Engineer: What is the target, and where does the binder sit on it?

Analyst: It is an RloB family protein from Methylobacterium, possibly a single domain of it. The site is one face of a helix, together with neighboring loops and part of a strand. The binder is a nanobody. Every structure here is a computed model, and every binding outcome is a prediction drawn from those models, not a measurement.

Engineer: The target sequence is: MRQPTNGFGKSLKPRISGKKRSKSRVIAVAYDGERTEDRYFKGWKIQIGTAATEIRPYYVKSGGNVLQAVEKCVQWLEREGPFEEIYCVCDTDDTTAENLRKAMALAASKNINLCLSTRSFEVWIALHWDGMSSAPVSSEDDAIALVAKNYKAYNKKCKEVEFNVLFQRTDIACRNAEALIKRNLPNPATDVHKLVRKLLNIYNKIKNNSKVKKK

The starting nanobody, numbered sequentially along its chain, is: QVQLQESGGGLVQAGGSLRLSCAVSGSTFNIAIVGWYRQAPGKQREFVASITSEGDTYYRDSVKGRFTISRDNAKNTVYLQMNSLKPEDTAVYYCNAMAIIYGGYVYLTEYWGQGTQVTVSS

Predicted starting complex, target first:
């Protein structure tokens, strides 16, 4: 049920309050990346604001293991939930096949949407410029080179891209991610676009409402 | 191609038991997780239970202790034993399978059965 279809029930909180929310719905986004992911999703929080939907970013320290990231996401959900929707954004890194299967099953059992990039989030970042070669991303240096090809300031000492640069290219990145999936490669791969397409749609609704009200 | 065929649904009185079966056929080599979801009228589909190819099991909190998921690898069949059934367990139950391709780093395909009705009367 990781597909974008069939009314997965992920927006409903299975152990949850019957209470109505007093203002906006919350989309919770956990990630295992202190710099790049944190800046990116905090940028989306600012971009969307809090009127209809609030983005709640949360950095988890997982040690580069998808299962540990999902376990910490479950702890966060239990402590701070319920949320309307919750996403866990992870690099696959050195996660074993067994631990990946456990992470997927655990996330599904808690209605957590797992978004993966193989081997790292830099795959998602790089898709903001163009599609990818079929060469696998095997190391941090490979991941850095992938982004630096089109964003020369990106290097080992400064793994940062300005949010506004990424925001302006969001539609291109989503289309490139959809095309990449069709190539059916285990590496590089990302399905982060499933979350980010939703964020873009929310933003566009807000922008359209603002244009109507100004007129 | 993977096909999922559910069976074992029906009408049962509260407190009763049913066993659902999900026969998995086709290209099953890379099936990593098989599980059950349910959908009551007017509600969204919700997770019930799953089992990994390694045998790890997961349950929705409201069914823990009442439902047991298991797997018969020789028959490529996953079972959901549902005991102490309650009217709130009434739903269409769907089997789901997730396949992992290329060494376990990316799953690419989910498969769904057509569903089997479970009705629990008071």
């Amino acid at each position: 049920m990781r597909q974008p279809t069939n009314g997965f029930g992920k927006s409903l909180k299975p152990r949850i309050s019957g209470k109505k929310r007093s203002k906006s719905r919350v989309i919770a986004v956990a990630y295992d990346g202190e710099r790049t992911e944190d800046r990116y999703f905090k940028g989306w929080k600012i971009q969307i604001g809090t009127a209809a939907t609030e983005i709640r970013p949360y950095y988890v320290k997982s040690g580069g293991n998808v299962l540990q990231a999902v376990e910490k996401c479950v702890q966060w959900l239990e402590r701070e939930g319920p949320f309307e929707e919750i996403y866990c954004v992870c690099d696959t890194d050195d996660t074993t096949a067994e631990n990946l299967r456990k992470a997927m099953a655990l996330a599904a059992s808690k209605n957590i949407n797992l978004c993966l990039s193989t081997r790292s989030f830099e795959v998602w970042i790089a898709l903001h410029w163009d599609g990818m070669s079929s060469a696998p991303v095997s190391s941090e240096d490979d991941a850095i080179a992938l982004v630096a090809k089109n964003y020369k300031a990106y290097n080992k000492k400064c793994k940062e891209v300005e949010f506004n640069v990424l925001f302006q290219r969001t539609d291109i990145a989503c289309r490139n991610a959809e095309a990449l999936i069709k190539r059916n490669l285990p590496n590089p791969a990302t399905d982060v676009h499933k979350l980010v397409r939703k964020l873009l749609n929310i933003y566009n609704k807000i922008k359209n409402n603002s244009k109507v009200k100004k007129k | 191609q993977v096909q999922l065929q559910e069976s074992g649904g029906g009408l049962v009185q509260a407190g009763g038991s049913l066993r659902l079966s999900c026969a998995v056929s086709g290209s099953t080599f890379n099936i990593a997780i098989v599980g059950w979801y349910r959908q009551a009228p007017g509600k969204q589909r919700e997770f019930v239970a799953s089992i990994t190819s390694e045998g790890d099991t997961y349950y929705r909190d409201s069914v823990k202790g009442r439902f047991t998921i298991s797997r018969d690898n020789a028959k490529n069949t996953v079972y959901l034993q549902m005991n102490s059934l309650k009217p709130e367990d009434t739903a269409v139950y769907y089997c789901n399978a997730m396949a992992i391709i290329y060494g376990g780093y990316v799953y690419l395909t989910e498969y769904w059965g057509q569903g089997t009705q479970v009705t629990v009367s008071s």

How do they meet?

Analyst: The target helix offers a nonpolar patch at Met104, Ala105 and Leu106, next to the charged Glu98, Arg101 and Lys102. The binder's Ile33 in CDR1, Tyr58 in CDR2 and Ile100 in CDR3 cover that patch, while its Glu54 forms a salt bridge with Arg101. CDR3 also reaches the target loop around Asn184, Pro186 and Ala189. Each variant is compared with the template, meaning the best design so far.

Engineer: In CDR3, the binder's Tyr107 only grazes the target's Met104. What does Tyr107 to Leu do?

Analyst: The variant is predicted to bind more tightly and becomes the template. Leucine makes the same faint contact, so the contacts don't explain the gain.

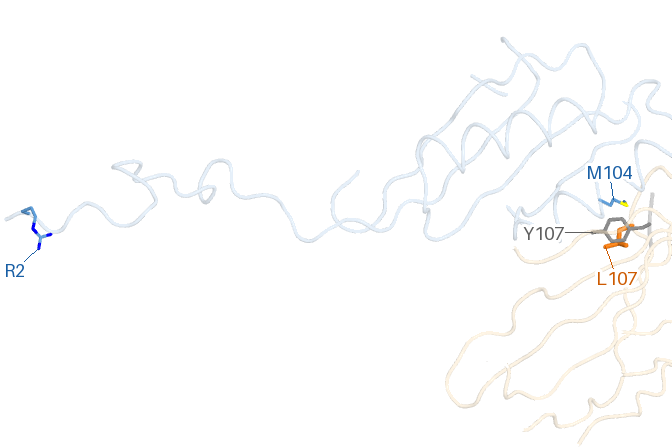
Tyr107 to Leu near the target's Arg2 and Met104, with the old side chain gray, the new one orange and target residues blue. Only one of the repeated predictions is pictured each time, with dashes for its possible hydrogen bonds; only those that persist from model to model count as bonds in the text.

Engineer: What about Met98 to Phe with Leu107 back to Tyr? These CDR3 residues brush the target's Ala108 and Met104, respectively.

Analyst: That ranks far worse, and the binder cannot be placed reliably. The starting design already accommodates Tyr107, so suspicion falls on Phe98, whose rigid ring may not fit where a flexible methionine does.

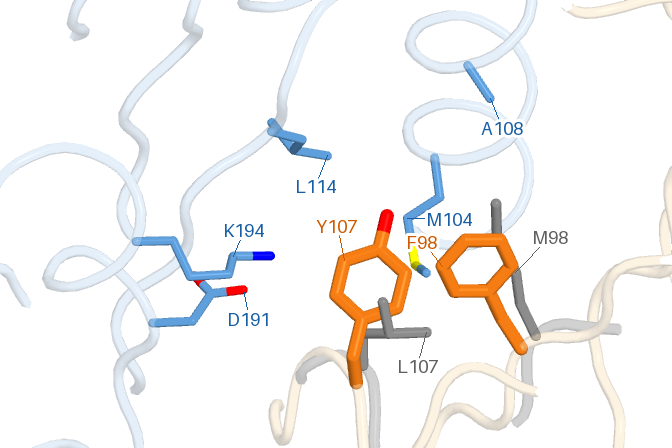
Met98 to Phe and Leu107 to Tyr, with the target's Met104, Ala108 and Leu114.

Engineer: Asp56 in CDR2 lies against the target's Lys102, near the like-charged Glu98. Ile101 in CDR3 rests on the target's Leu185. How do Asp56 to Gly and Ile101 to Lys fare together?

Analyst: They are expected to make a much weaker binder, with no dependable binding geometry. Glycine removes an acid beside a lysine, and Lys101 puts a charge where two nonpolar side chains met. Either could be responsible.

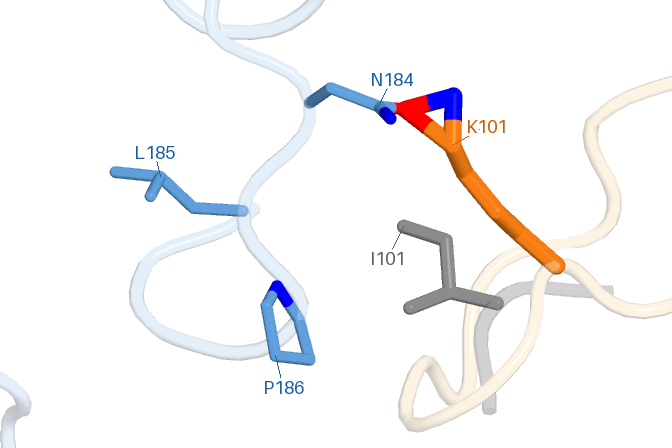
Ile101 to Lys beside the target's Asn184, Leu185 and Pro186.

Engineer: Leu108 in CDR3 has a light contact with the target's Asn184. What happens with Leu108 to Gln?

Analyst: It ranks better, so Gln108 joins Leu107 in the template. The binder shifts on the target, and the glutamine finds no consistent partner. A polar side chain may suit a mostly exposed position, but no new contact accounts for the result.

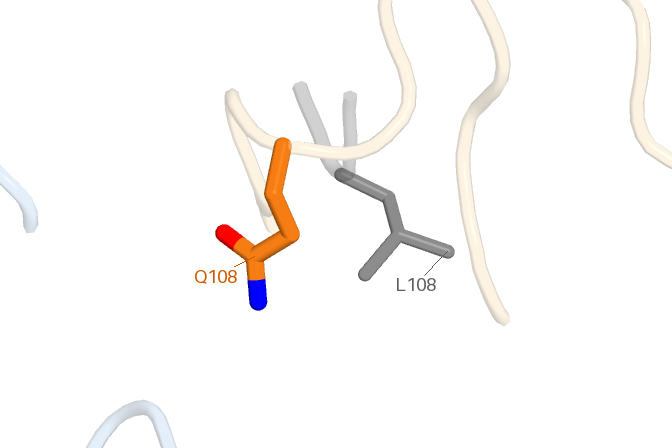
Leu108 to Gln, with the old binder laid onto the new pose and no target residue close enough to draw.

Engineer: The binder's Tyr102 just reaches the target's Pro186, and its Gln108 holds nothing steadily. What of Tyr102 to Leu with Gln108 to Ile?

Analyst: Predicted binding is much weaker. The binder moves, with Leu102 skimming the target's Ala97 and Arg101, and Ile108 settling on Met104. The two nonpolar side chains may favor a poorer arrangement of CDR3, though their effects can't be separated.

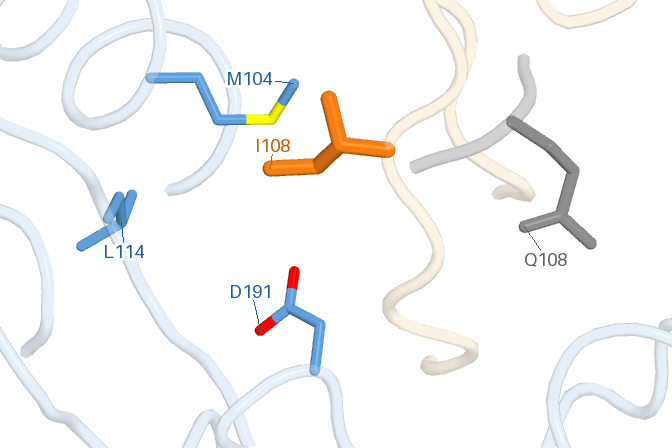
Gln108 to Ile with the target's Met104, Leu114 and Asp191, the old binder laid onto the new pose.

Engineer: Ser53 in CDR2 hydrogen-bonds to the target's Arg101, and the binder's Ile100 lies against Arg101 and Met104. Suppose we take Ser53 to Asp and Ile100 to Glu?

Analyst: The pair ranks far worse and leaves the binder's position uncertain. Acids can pair with arginine, but Glu100 would also face the nonpolar Met104, and Asp53 adds negative charge beside the binder's own Glu54 and Asp56. Both are plausible costs.

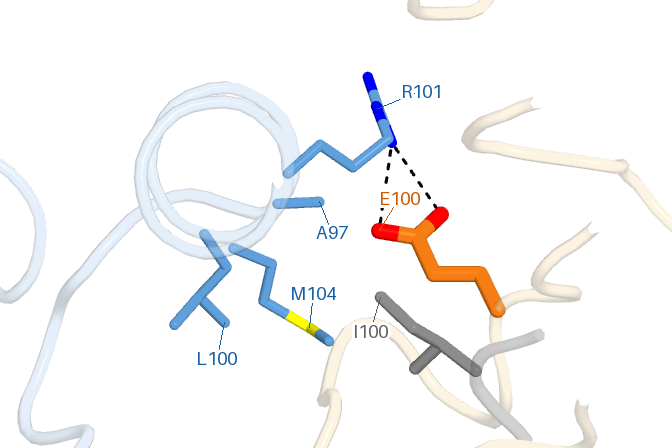
Ile100 to Glu among the target's Ala97, Leu100, Arg101 and Met104.

Engineer: The binder's Tyr58 covers the target's Ala105 and Leu106. How does Tyr58 to Trp compare?

Analyst: It is expected to be a far weaker binder, and no convincing complex emerges. Tryptophan is aromatic too, so this spot on the helix probably depends on the particular size and shape of tyrosine, or on its hydroxyl.

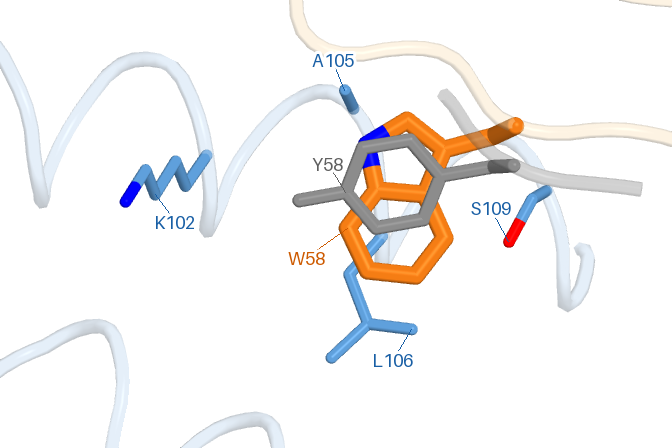
Tyr58 to Trp with the target's Lys102, Ala105, Leu106 and Ser109.

Engineer: And Ile33 to Glu? That CDR1 isoleucine sits on the target's Met104 and Ala105.

Analyst: The variant is predicted to bind much more weakly, without a settled orientation. A carboxylate pressed against this nonpolar patch would give up its water and get little in return, which is the likely reason.

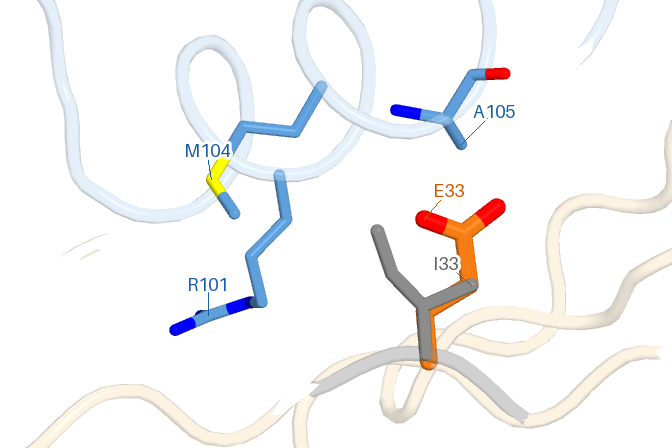
Ile33 to Glu near the target's Arg101, Met104 and Ala105, the variant laid onto the earlier design's pose.

Engineer: What does Asp56 to Gln do alone, given that the binder's aspartate touches the target's Lys102 and sits near Glu98?

Analyst: It ranks far worse. Gln56 keeps no stable contact with the target. Aspartate's fit beside Lys102, or its role in shaping CDR2, seems to outweigh any repulsion from Glu98. That is also consistent with the earlier variant containing Gly56.

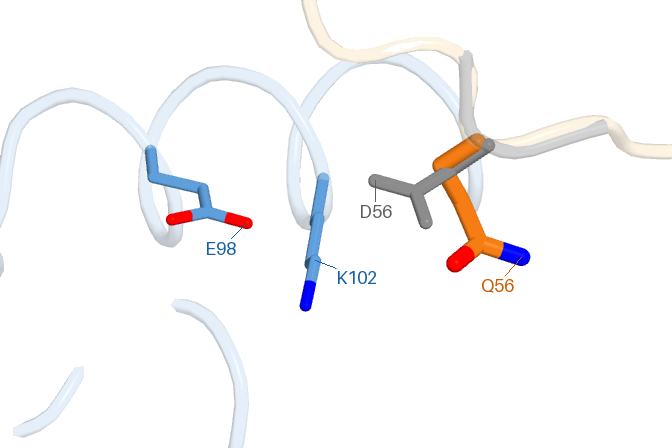
Asp56 to Gln beside the target's Glu98 and Lys102.

Engineer: Ser50 in CDR2 is at the fringe of the target's Ala105, as the binder's Tyr102 is of Pro186. What about Ser50 to Lys plus Tyr102 to Trp?

Analyst: A much weaker binder is expected, and its placement is unreliable. A long, charged lysine may have no room near Ala105, or tryptophan may disturb CDR3. This variant can't tell us which.

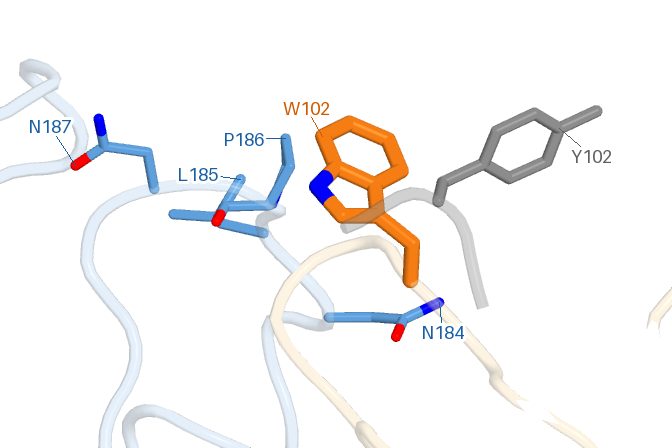
Tyr102 to Trp by the target's Asn184, Leu185, Pro186 and Asn187, the variant laid onto the earlier design's pose.

Engineer: The binder's Glu54 lies along the target's Glu98 and Arg101, with a salt bridge to the arginine. What follows from Glu54 to Tyr?

Analyst: The design ranks far worse. Tyrosine still touches both residues, and the binder's Thr52 gains a contact with Arg101, but the salt bridge is gone. Simple contact apparently cannot replace that charge pair.

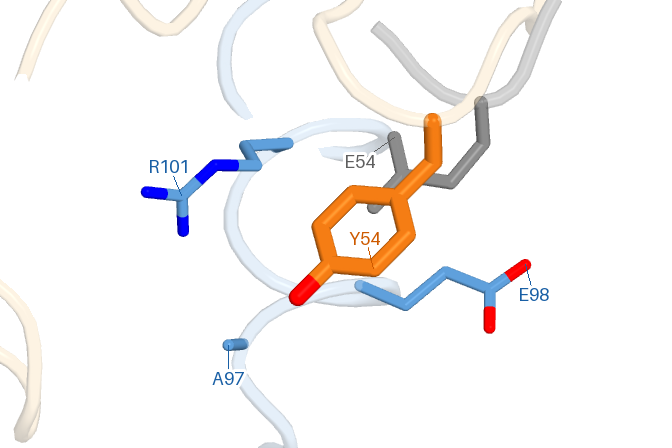
Glu54 to Tyr with the target's Ala97, Glu98 and Arg101.

Engineer: How about Ile100 to Val with Tyr102 to Asn? The binder's isoleucine contacts the target's Arg101 and Met104, and its tyrosine grazes Pro186.

Analyst: This variant is predicted to bind more tightly, and both substitutions enter the template. Val100 keeps Met104 but releases Arg101, while Asn102 still grazes Pro186. The binder's Tyr105 now lies against Arg101 and hydrogen-bonds to it. The smaller side chains may let Tyr105 settle there, though neither can be credited alone.

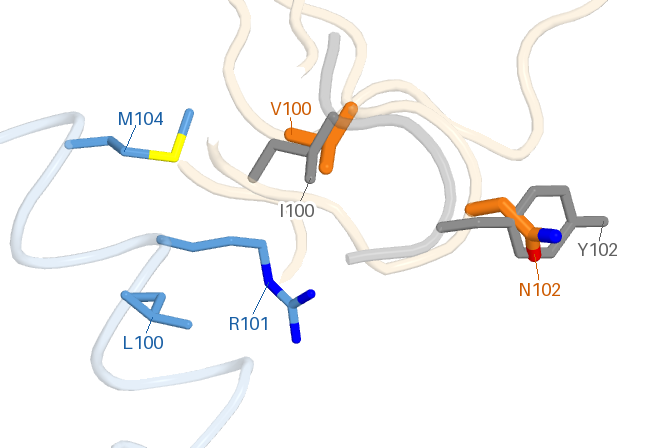
Ile100 to Val and Tyr102 to Asn, with the target's Leu100, Arg101 and Met104.

Engineer: The binder's Tyr58 still rests on the target's Ala105 and Leu106. What does Tyr58 to Met give?

Analyst: Much weaker predicted binding. Methionine keeps both contacts and adds Ser109, and the binder's Asn102 gains a backbone hydrogen bond with Asn184. But the binder shifts, parting its Ser53 from Arg101, Glu54 from Glu98 and Asp56 from Lys102. Taken with the tryptophan result, this suggests that tyrosine's shape holds CDR2 in register on the helix.

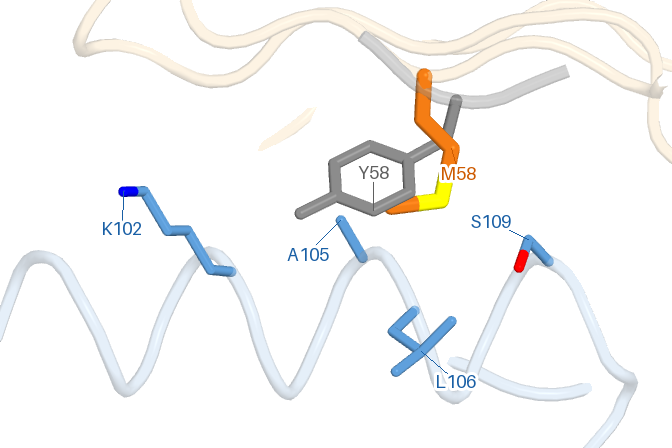
Tyr58 to Met with the target's Lys102, Ala105, Leu106 and Ser109.

Engineer: The binder's Ser53 and Tyr105 both hydrogen-bond to the target's Arg101, and Tyr105 also nestles against Ala97, Leu100 and Met104. What about Ser53 to Tyr with Tyr105 to Arg?

Analyst: That ranks worse. Tyr53 only brushes Arg101, and Arg105 has glancing contacts with the target's Leu100, Thr118 and Pro186. The binder's Glu54 also stops lying against Arg101. The loosened hold on that arginine probably matters, but the blame can't be divided.

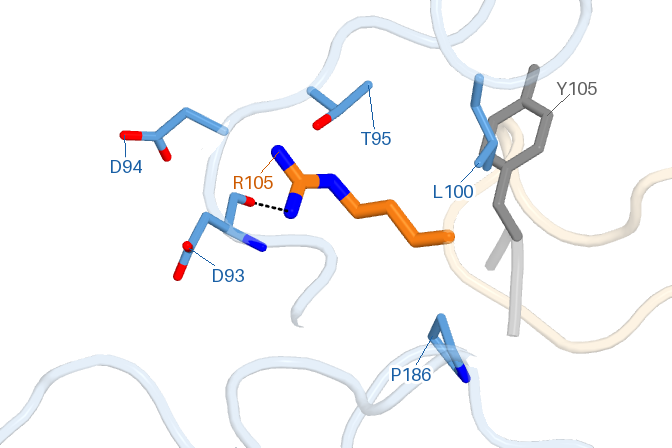
Tyr105 to Arg near the target's Asp93, Asp94, Leu100 and Pro186, the old binder laid onto the new pose.

Engineer: The binder's Leu107 now sits against the target's Ile181 and Asn184. How does Leu107 to Trp do?

Analyst: It is expected to be a weaker binder. Tryptophan reaches the same residues, but the pose changes and the binder's Met98 loses the target's Met104. Its bulk may lever CDR3 off the helix. Leucine also ranks above tyrosine here, which fits a preference for a smaller side chain.

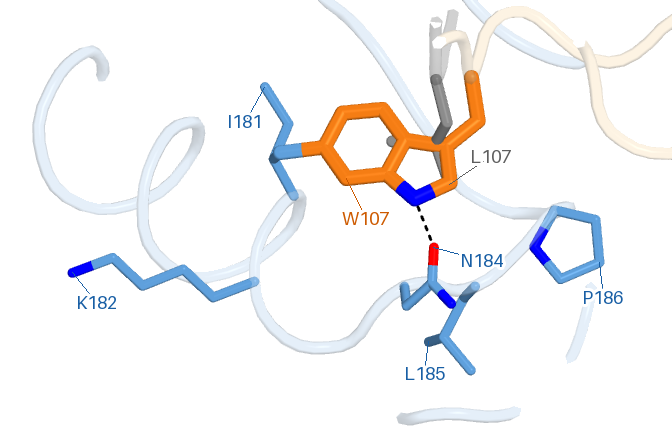
Leu107 to Trp with the target's Ile181, Asn184, Leu185 and Pro186.

Engineer: What about Ile33 to Val, where the binder's isoleucine touches the target's Met104 and Ala105?

Analyst: It ranks about the same, and the template keeps isoleucine. Valine retains Ala105 but loses Met104. Given the glutamate result, nonpolar character seems to matter more here than exact length.

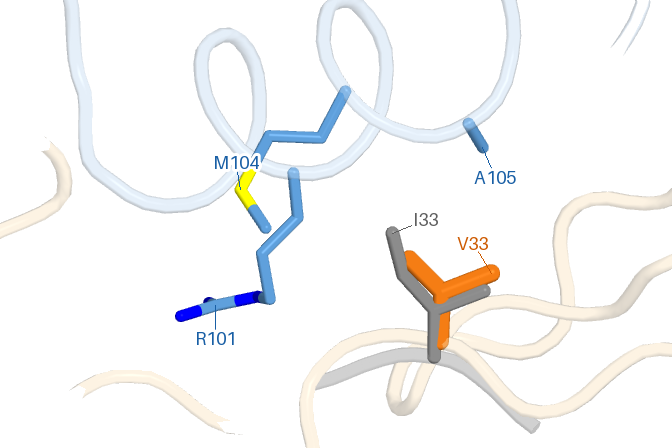
Ile33 to Val near the target's Arg101, Met104 and Ala105.

Engineer: Which design is best overall?

Analyst: The one carrying Ile100 to Val, Tyr102 to Asn, Tyr107 to Leu and Leu108 to Gln, all in CDR3. It ranks far better than the start, and its interface is modeled with confidence. Its sequence is: QVQLQESGGGLVQAGGSLRLSCAVSGSTFNIAIVGWYRQAPGKQREFVASITSEGDTYYRDSVKGRFTISRDNAKNTVYLQMNSLKPEDTAVYYCNAMAVINGGYVLQTEYWGQGTQVTVSS

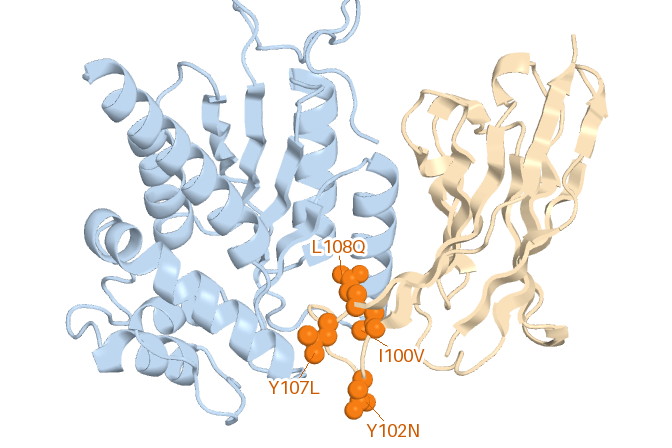
The whole final complex, with the target pale blue, the binder pale orange and side chains that differ from the start as orange spheres.

Engineer: So what does this target want from a binder?

Analyst: The predictions favor a polar grip on the target's Arg101 beside a nonpolar cover over Met104, Ala105 and Leu106. The grip uses an acid at binder position 54 and hydrogen bonds from Ser53 and Tyr105, with Asp56 next to the target's Lys102. The cover uses isoleucine or valine at 33, tyrosine specifically at 58, and Met98 and Val100. Gln108 also reaches Met104 in the final model. Toward the target's loop, the binder's Val106 meets Leu116 and Ala189 through Asp191, while a moderately sized Leu107 suits Ile181 and Asn184.

The predictions argue against putting charge on the nonpolar patch, removing the acids at 54 or 56, replacing Tyr58, or placing large rings at 107 and probably 98. They also show that an added contact is no gain if it comes with the binder slipping from its hold on the helix.